# Designing a minibinder against S-adenosylmethionine decarboxylase

This site on S-adenosylmethionine decarboxylase from Schwartzia succinivorans asks for several kinds of chemistry at once. Its strands offer backbone hydrogen bonds, its helices expose nonpolar side chains, and lysines and arginines lie among both. A binder has to cover the greasy patches while leaving those charges paired or in water.

Target sequence: MDKIVARHLAVDMYGCKPETLEDGVTLRTSLPALLEHAGFHILSAKIQALDETHTAILIILHEGHFSLHMYSNISYVAADLFLCVEGAAPEKLLQNVRSLFHPEKFRTTYLRRGDFTSTTDLKPKVKTRVAPLRRIHNTGAKVIRLLAHRHR

The starting minibinder has 69 residues, with a short strand followed by two helices.

Starting sequence: NNNYVVTYESLREMEFYMEFDRKMARLDRLVERLEQALDAGDDALSARIFRQIMRLIEELIELYMEYVQ

Structure prediction before any mutation:
Amino acid sequence: MDKIVARHLAVDMYGCKPETLEDGVTLRTSLPALLEHAGFHILSAKIQALDETHTAILIILHEGHFSLHMYSNISYVAADLFLCVEGAAPEKLLQNVRSLFHPEKFRTTYLRRGDFTSTTDLKPKVKTRVAPLRRIHNTGAKVIRLLAHRHR
Amino acid sequence: NNNYVVTYESLREMEFYMEFDRKMARLDRLVERLEQALDAGDDALSARIFRQIMRLIEELIELYMEYVQ
């Protein structure tokens, strides 16, 4: 029968652009549009300010659920994608969400949910990516510092 | 012990990061060599390495711009 019930992807986005975290349009319009564009079917959504720098959105999908927490004071976004439909593909949605917040670094953790066949602890799969332009900039800044320190 | 395969990046995305990381590693080595040449006061070598660094940065920017199109 079913080997696992769901795939769970937890995404941590660091160094998000501040203007994307202070705009209510992002949660009410842009994010739902990105979900639909990625092939997900929204059943309901709730946006809730938890305090003046922390807002959450929870979205029930035919394919499972998506939730997101914005922490505007620390430029951090935490997102969760729970997929209970076997053919659902998360790749486009994850790319679209990153394009919405422009994180400098993001980490994706993958979890198997409802695994009835494993007899051992399965560790989550974790992958971290740093924005390519940030990596180039950091190296360029080092070169500039080296040249500025040259002998006279 | 994690033996399961996870696909949440496209093939195009994985190929980009593989090539980008390879070029970034080469760049980091050139920057180390530049530091050593500067410390040794070898101006000719320093200038040559700097030009190699600038060319590689151009390649990295081009690779990224093609990827995000």
């Amino acid at each position: 029968m079913d080997k696992i019930v769901a795939r769970h992807l937890a995404v941590d986005m660091y160094g998000c652009k501040p203007e994307t975290l202070e705009d209510g349009v992002t949660l009410r319009t842009s994010l739902p549009a990105l979900l639909e564009h990625a092939g997900f079917h929204i059943l309901s959504a709730k946006i809730q300010a938890l305090d003046e720098t922390h807002t959450a959105i929870l979205i029930i999908l035919h394919e499972g659920h998506f939730s997101l927490h914005m922490y505007s004071n620390i430029s951090y976004v935490a997102a969760d994608l729970f997929l209970c439909v076997e053919g659902a593909a998360p790749e486009k949605l994850l790319q679209n969400v990153r394009s919405l917040f422009h994180p400098e670094k993001f980490r994706t953790t993958y979890l198997r949910r409802g695994d009835f066949t494993s007899t051992t602890d399965l560790k989550p799969k974790v992958k971290t990516r740093v924005a390519p332009l940030r990596r180039i900039h950091n190296t360029g800044a080092k070169v500039i510092r080296l040249l500025a320190h040259r002998h006279r | 012990n994690n033996n399961y395969v996870v696909t949440y990046e496209s093939l195009r995305e994985m190929e980009f990061y593989m090539e980008f990381d390879r070029k970034m590693a080469r760049l980091d080595r050139l920057v180390e060599r530049l530091e050593q040449a500067l410390d040794a006061g070898d101006d000719a070598l320093s200038a040559r390495i700097f030009r190699q660094i600038m060319r590689l940065i151009e390649e990295l920017i081009e690779l990224y711009m093609e990827y995000v199109q």

Each candidate adds mutations to the working design, the best binder so far, and is compared with it. All structures and effects on binding are computed estimates that only experiments could confirm.

1. With N2D and E9D, predicted affinity increases. The pose shifts, and binder residue 2 leaves target K123 and K125 to form a salt bridge with target K3, although it now sits near the like charge of target D115. The shorter acid at binder loop position 9 pairs with target R107 instead of K127 and R129. Acids plausibly suit these basic surroundings, but the two effects cannot be separated. Both mutations are kept.

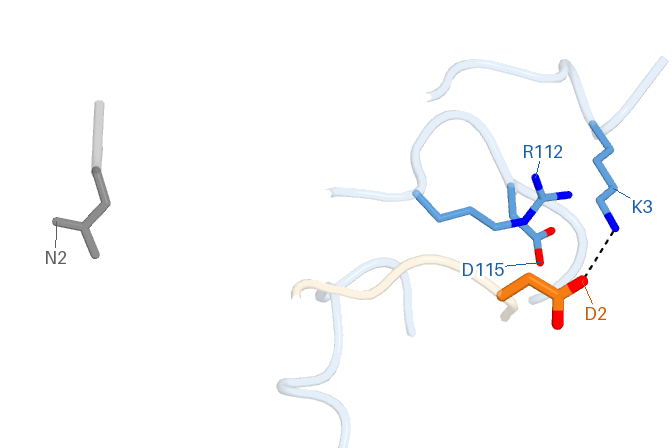
N2D near target K3, R112 and D115, with the old binder laid onto the new pose, the old side chain gray, the new one orange and target residues blue. Only one of the repeated predictions is pictured each time, with dashes for its possible hydrogen bonds; a bond that most other predictions lack is treated as absent in the text.

2. E15L and M24Y give a poorer predicted binder. In the binder's first helix, L15 rests against target E91 and Q95 but cannot keep glutamate's hydrogen bond to Q95. Binder Y24 extends methionine's contact with target R135 to I136, and hydrogen-bonds to T139 and the R135 backbone. Losses at Q95 and the binder's N-terminus may outweigh these gains. Neither mutation is kept.

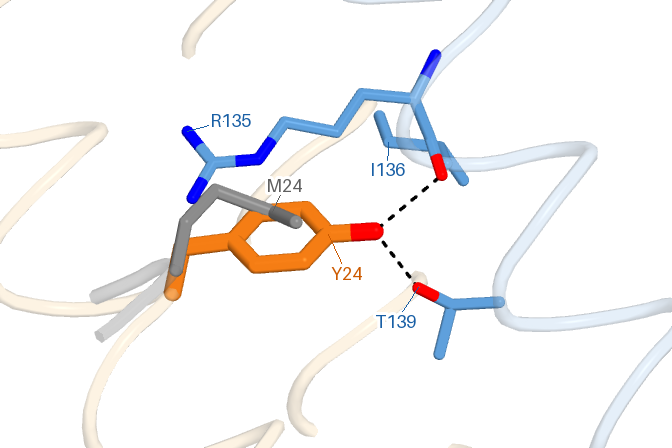
M24Y beside target R135, I136 and T139.

3. The candidate carrying Y8E and F20W is predicted to bind far worse. It has no reliable placement on the target, so only the old contacts offer clues. Binder Y8 pairs its backbone with target T108, and binder F20 lies against target P132, R135 and I136. Glutamate may favor the strand less, or tryptophan may crowd the helical patch.

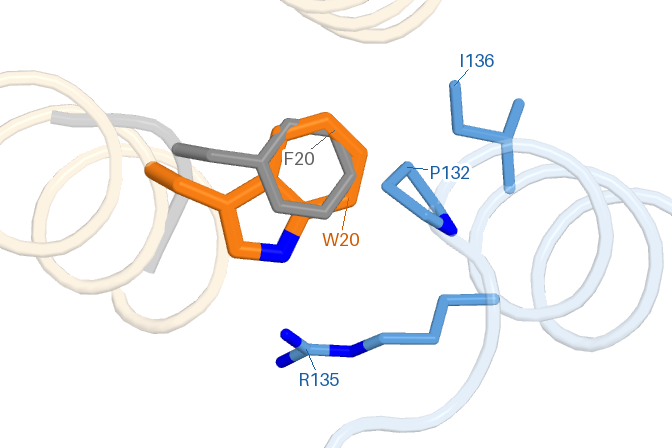
F20W laid onto the earlier pose, with target P132, R135 and I136.

4. V5I with M14F is superior by the score. Binder I5, still β-branched and suited to a strand, retains backbone bonds to target K125 and K127 while its side chain trades target L111 for T109. In the first helix, binder F14 keeps methionine's contacts with target L94 and T108 and adds L9 and P90. Fuller nonpolar packing is a plausible reason, and both mutations enter the working design.

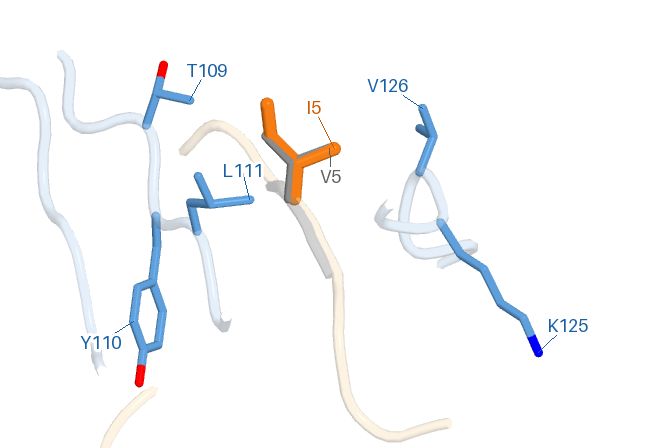
V5I among target T109, Y110, L111, K125 and V126.

5. With V6A and M24Y, predicted affinity decreases sharply. Binder A6 preserves backbone pairing with target Y110 but loses valine's side-chain contacts with Y110 and K127. Binder Y24 again reaches target I136 and T139, while binder N3 lets go of target R113, G114 and L122. A looser N-terminal segment may contribute.

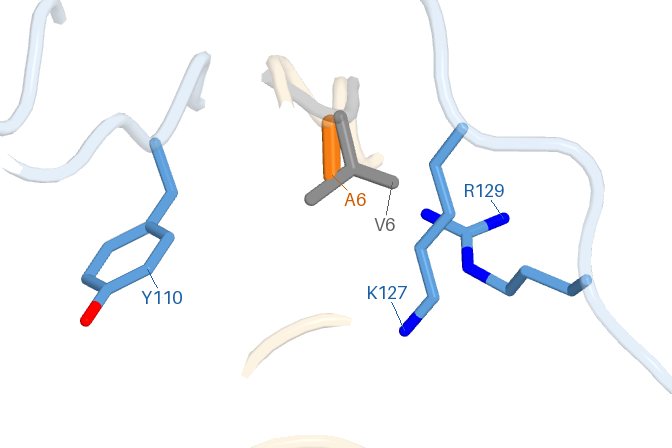
V6A near target Y110, K127 and R129.

6. D9K, E13Q and I53N together are inferior by the score. Binder K9 loses a backbone hydrogen bond to target K105 and brings positive charge near target R107. Neutral binder Q13 gives up the salt bridge to target R129. In the second helix, binder N53 still meets target V143, but sets a polar amide against a nonpolar group. Any of these could be costly.

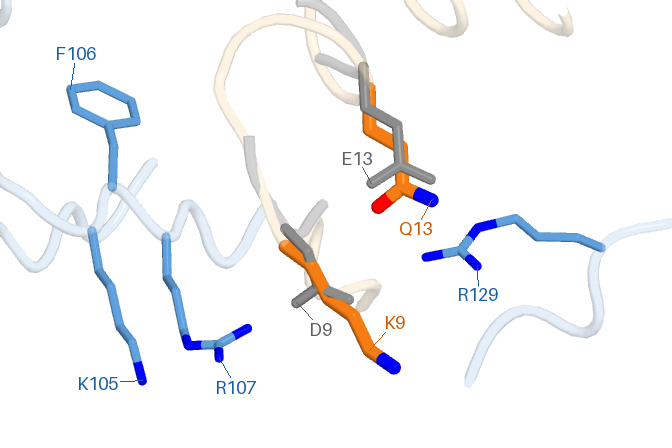
D9K and E13Q with target K105, F106, R107 and R129.

7. Y4F and E13L make a much poorer predicted binder, for which no dependable complex emerges. In the working design, binder Y4 lies against target Y110, R112 and K127, and binder E13 pairs with target R129. The mutations remove a hydroxyl and a negative charge from this basic region, and either loss might matter.

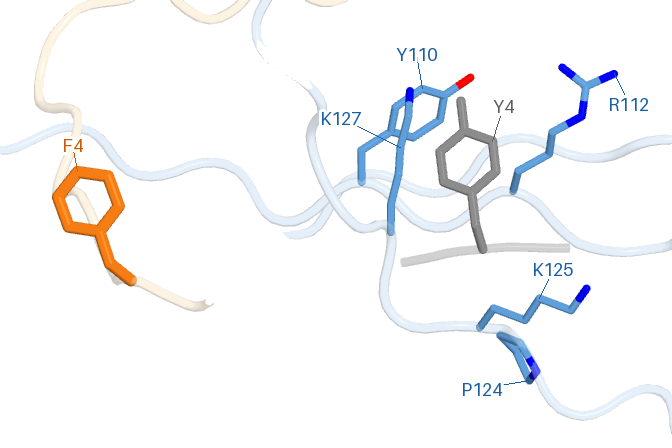
Y4F laid onto the earlier pose, among target Y110, R112, P124, K125 and K127.

8. The combination of E15L, M18P and M24V is predicted to bind much worse. Binder L15 again forfeits the hydrogen bond to target Q95, binder V24 still touches target R135, and binder P18 loses methionine's contact with target E91. Proline lacks the backbone NH that a helix uses, so it may distort the first helix, though its effect is not isolated.

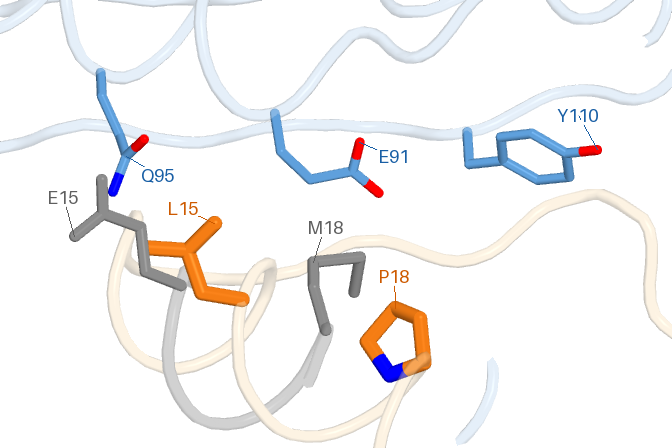
E15L and M18P near target E91, Q95 and Y110.

9. For F14W, D21Y and D43K, predicted affinity decreases greatly. Binder W14 keeps phenylalanine's partners and adds target E91. Binder Y21 exchanges salt bridges to target K127 and R135 for contact with V130, and binder K43 loses the bridge to target R150. Removing these acids may cost more than the new contacts repay, even with binder D28 now pairing with target R135.

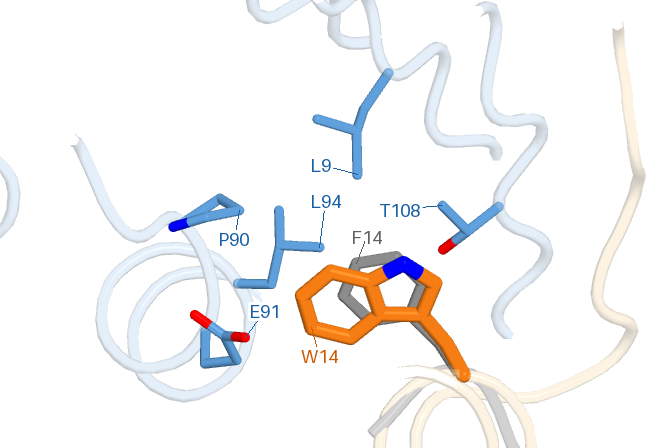
F14W among target L9, P90, E91, L94 and T108.

10. V6L, L11S and F14W yield a candidate far inferior by the score. Its position on the target is uncertain, so new contacts cannot be read. Serine is probably too small and polar to replace binder L11 against target L94, Q95, R98 and F106. The larger side chains at binder positions 6 and 14 might also fit poorly.

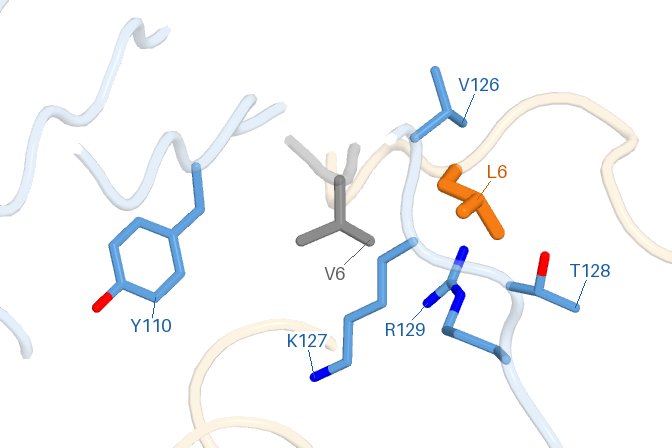
V6L laid onto the earlier pose, with target Y110 and V126 through R129.

11. With N1Y, I5A and E13L, the design is predicted to bind far worse. Binder Y1 finds no lasting partner where asparagine only grazed the target. Binder A5 loses packing against target T109 and V126 and the backbone bond to K127. Binder L13 touches target K127 and T128 in place of the R129 salt bridge. The pose shifts, perhaps because both the strand and the helix are less well anchored.

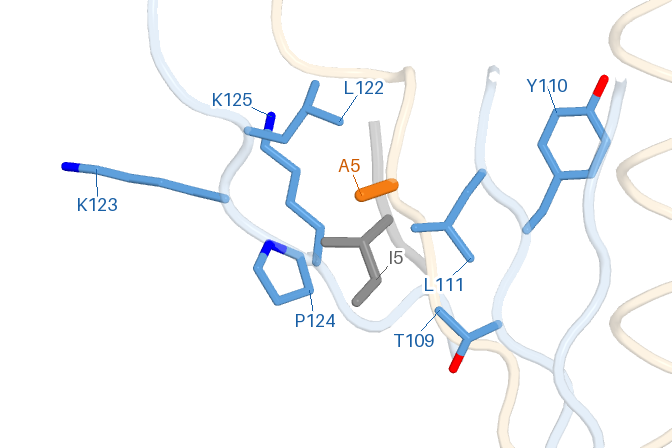
I5A with target T109 through L111 and L122 through K125.

12. L27F and L38M produce a poorer predicted binder. Along the first helix, binder F27 reaches beyond target T139 to K142 and V143, which binder V31 ceases to touch. Binder M38 keeps target L146 and R150 but loses L147, and binder D43 loses its salt bridge. The new side chains seem to displace existing contacts as they add their own.

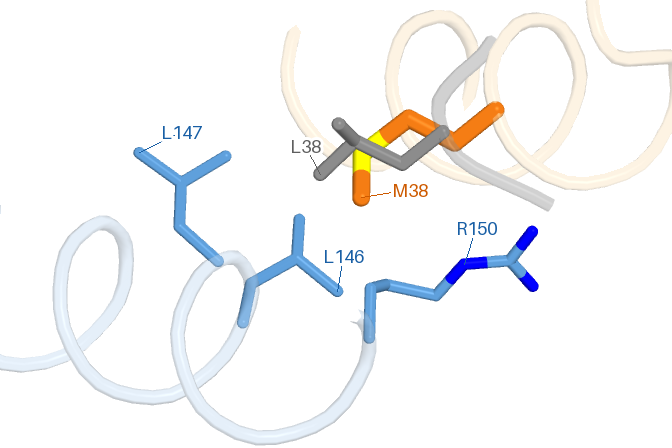
L38M beside target L146, L147 and R150.

13. After Y4Q, M24W and D43A, predicted affinity decreases steeply. Binder Q4 only brushes the surface that tyrosine covered, and its backbone pairing with target R112 is gone. Binder W24 spreads over target R135, I136 and T139, while binder D39 takes over the target R150 salt bridge from position 43. The weakened strand is a plausible cause, though not an isolated one.

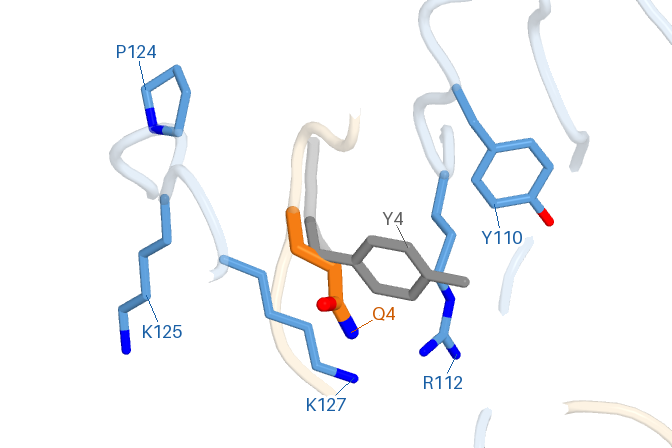
Y4Q among target Y110, R112, P124, K125 and K127.

14. E15L, M24Y and I57M make a better predicted binder. Binder L15 and Y24 repeat their contacts from candidate 2. In the second helix, binder M57 settles against target I136 and G140, where isoleucine scarcely reached I136. Since the other two mutations lost as a pair, methionine's longer, flexible chain may tip the balance. However, candidate 2 also lacked V5I and M14F, so the comparison is imperfect. All three mutations join the working design.

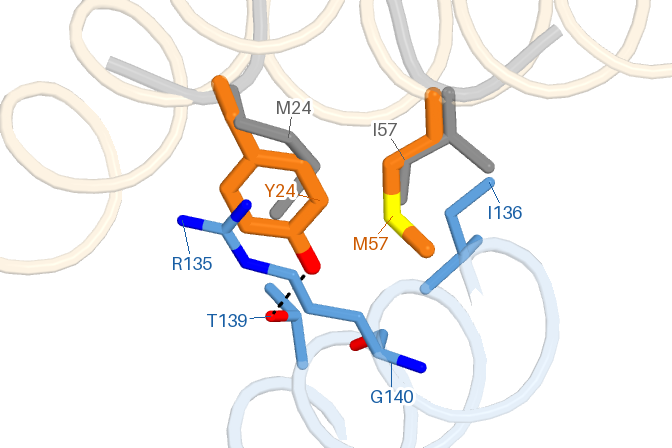
M24Y and I57M with target R135, I136, T139 and G140.

15. V6A with L56A is predicted to bind much worse. The pose shifts, and binder position 6 loses its packing against target Y110 and K127 along with its backbone pairing. Binder position 56 has no persistent target contact before or after, so any effect there may act through the binder's own fold.

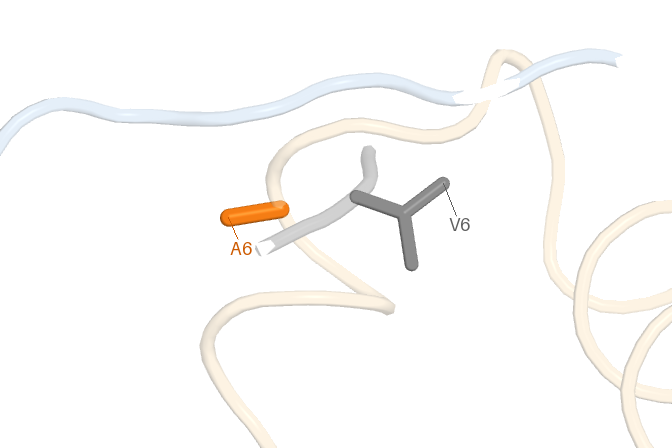
V6A with the old binder laid onto the new pose and no target residue close enough to draw.

16. V6A and R12E leave predicted affinity about the same. Here binder A6 keeps its backbone pairing with target Y110 and still touches K127. Binder E12 forms a salt bridge with target R98, where arginine had no steady partner, while binder D2 loses its bridge to target K3. Gains and losses may cancel, and the working design stays unchanged.

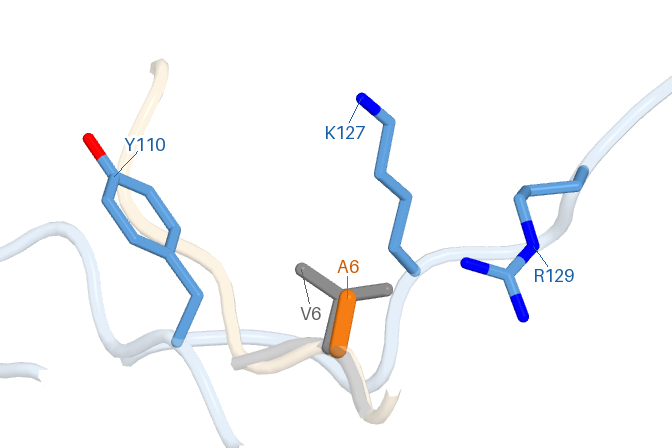
V6A beside target Y110, K127 and R129.

17. V6A paired with S10T is far inferior by the score. In a shifted pose, binder A6 comes away from the target, and binder loop residue 10 trades backbone pairing with target F106 for contact with E91. Across the V6A candidates, alanine appears to leave the strand less secure, with the result depending on the accompanying mutation.

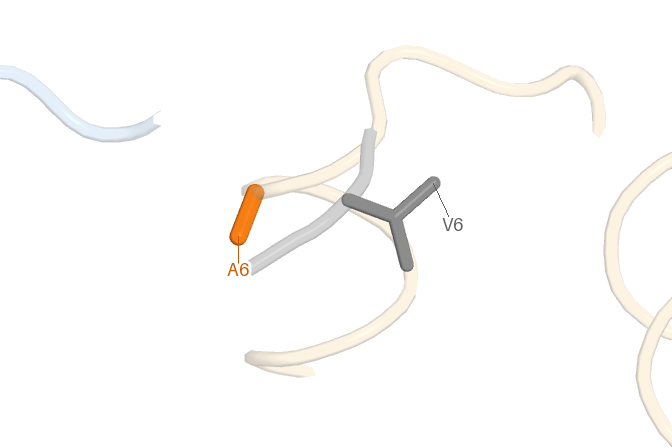
V6A with the old binder laid onto the new pose, without any target residue near enough to show.

Candidate 14 is the best design overall and is predicted to bind far better than the start, with a confidently modelled interface. It carries N2D, V5I, E9D, M14F, E15L, M24Y and I57M.

Final sequence: NDNYIVTYDSLREFLFYMEFDRKYARLDRLVERLEQALDAGDDALSARIFRQIMRLMEELIELYMEYVQ

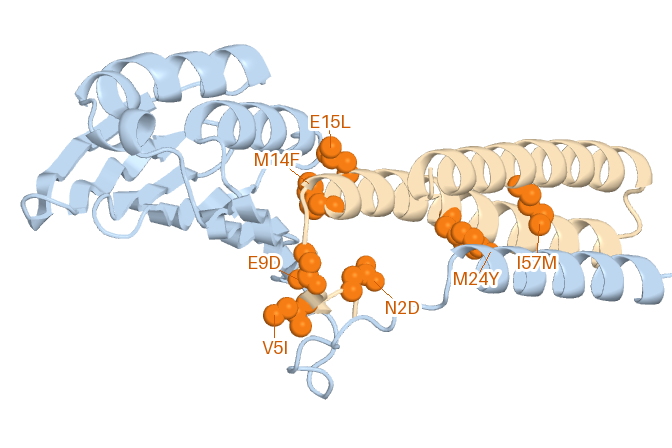
The whole final complex, with the target pale blue, the binder pale orange and side chains that differ from the start as orange spheres.

The predictions favor a binder whose strand and adjoining loops pair with the target backbone at F106, T108, Y110 and R112 on one side and K125 and K127 on the other. Tyrosines at binder positions 4 and 8 and β-branched residues at 5 and 6 suit this arrangement.

On the helices, they favor nonpolar and aromatic side chains. Binder L11 and F14 cover the patch around target L94, binder F20, Y24 and M57 surround target I136, and binder V31, L38 and F50 follow the target helix from K142 to L147. Acids at binder positions 2, 9, 13, 21 and 43 meet the nearby lysines and arginines.

Because mutations came in groups, the warnings apply to patterns more than to single residues. The predictions generally disfavor trimming the strand's side chains, removing paired acids, placing polar residues on nonpolar patches, putting proline in the first helix, and adding bulk that displaces a neighbor's contacts.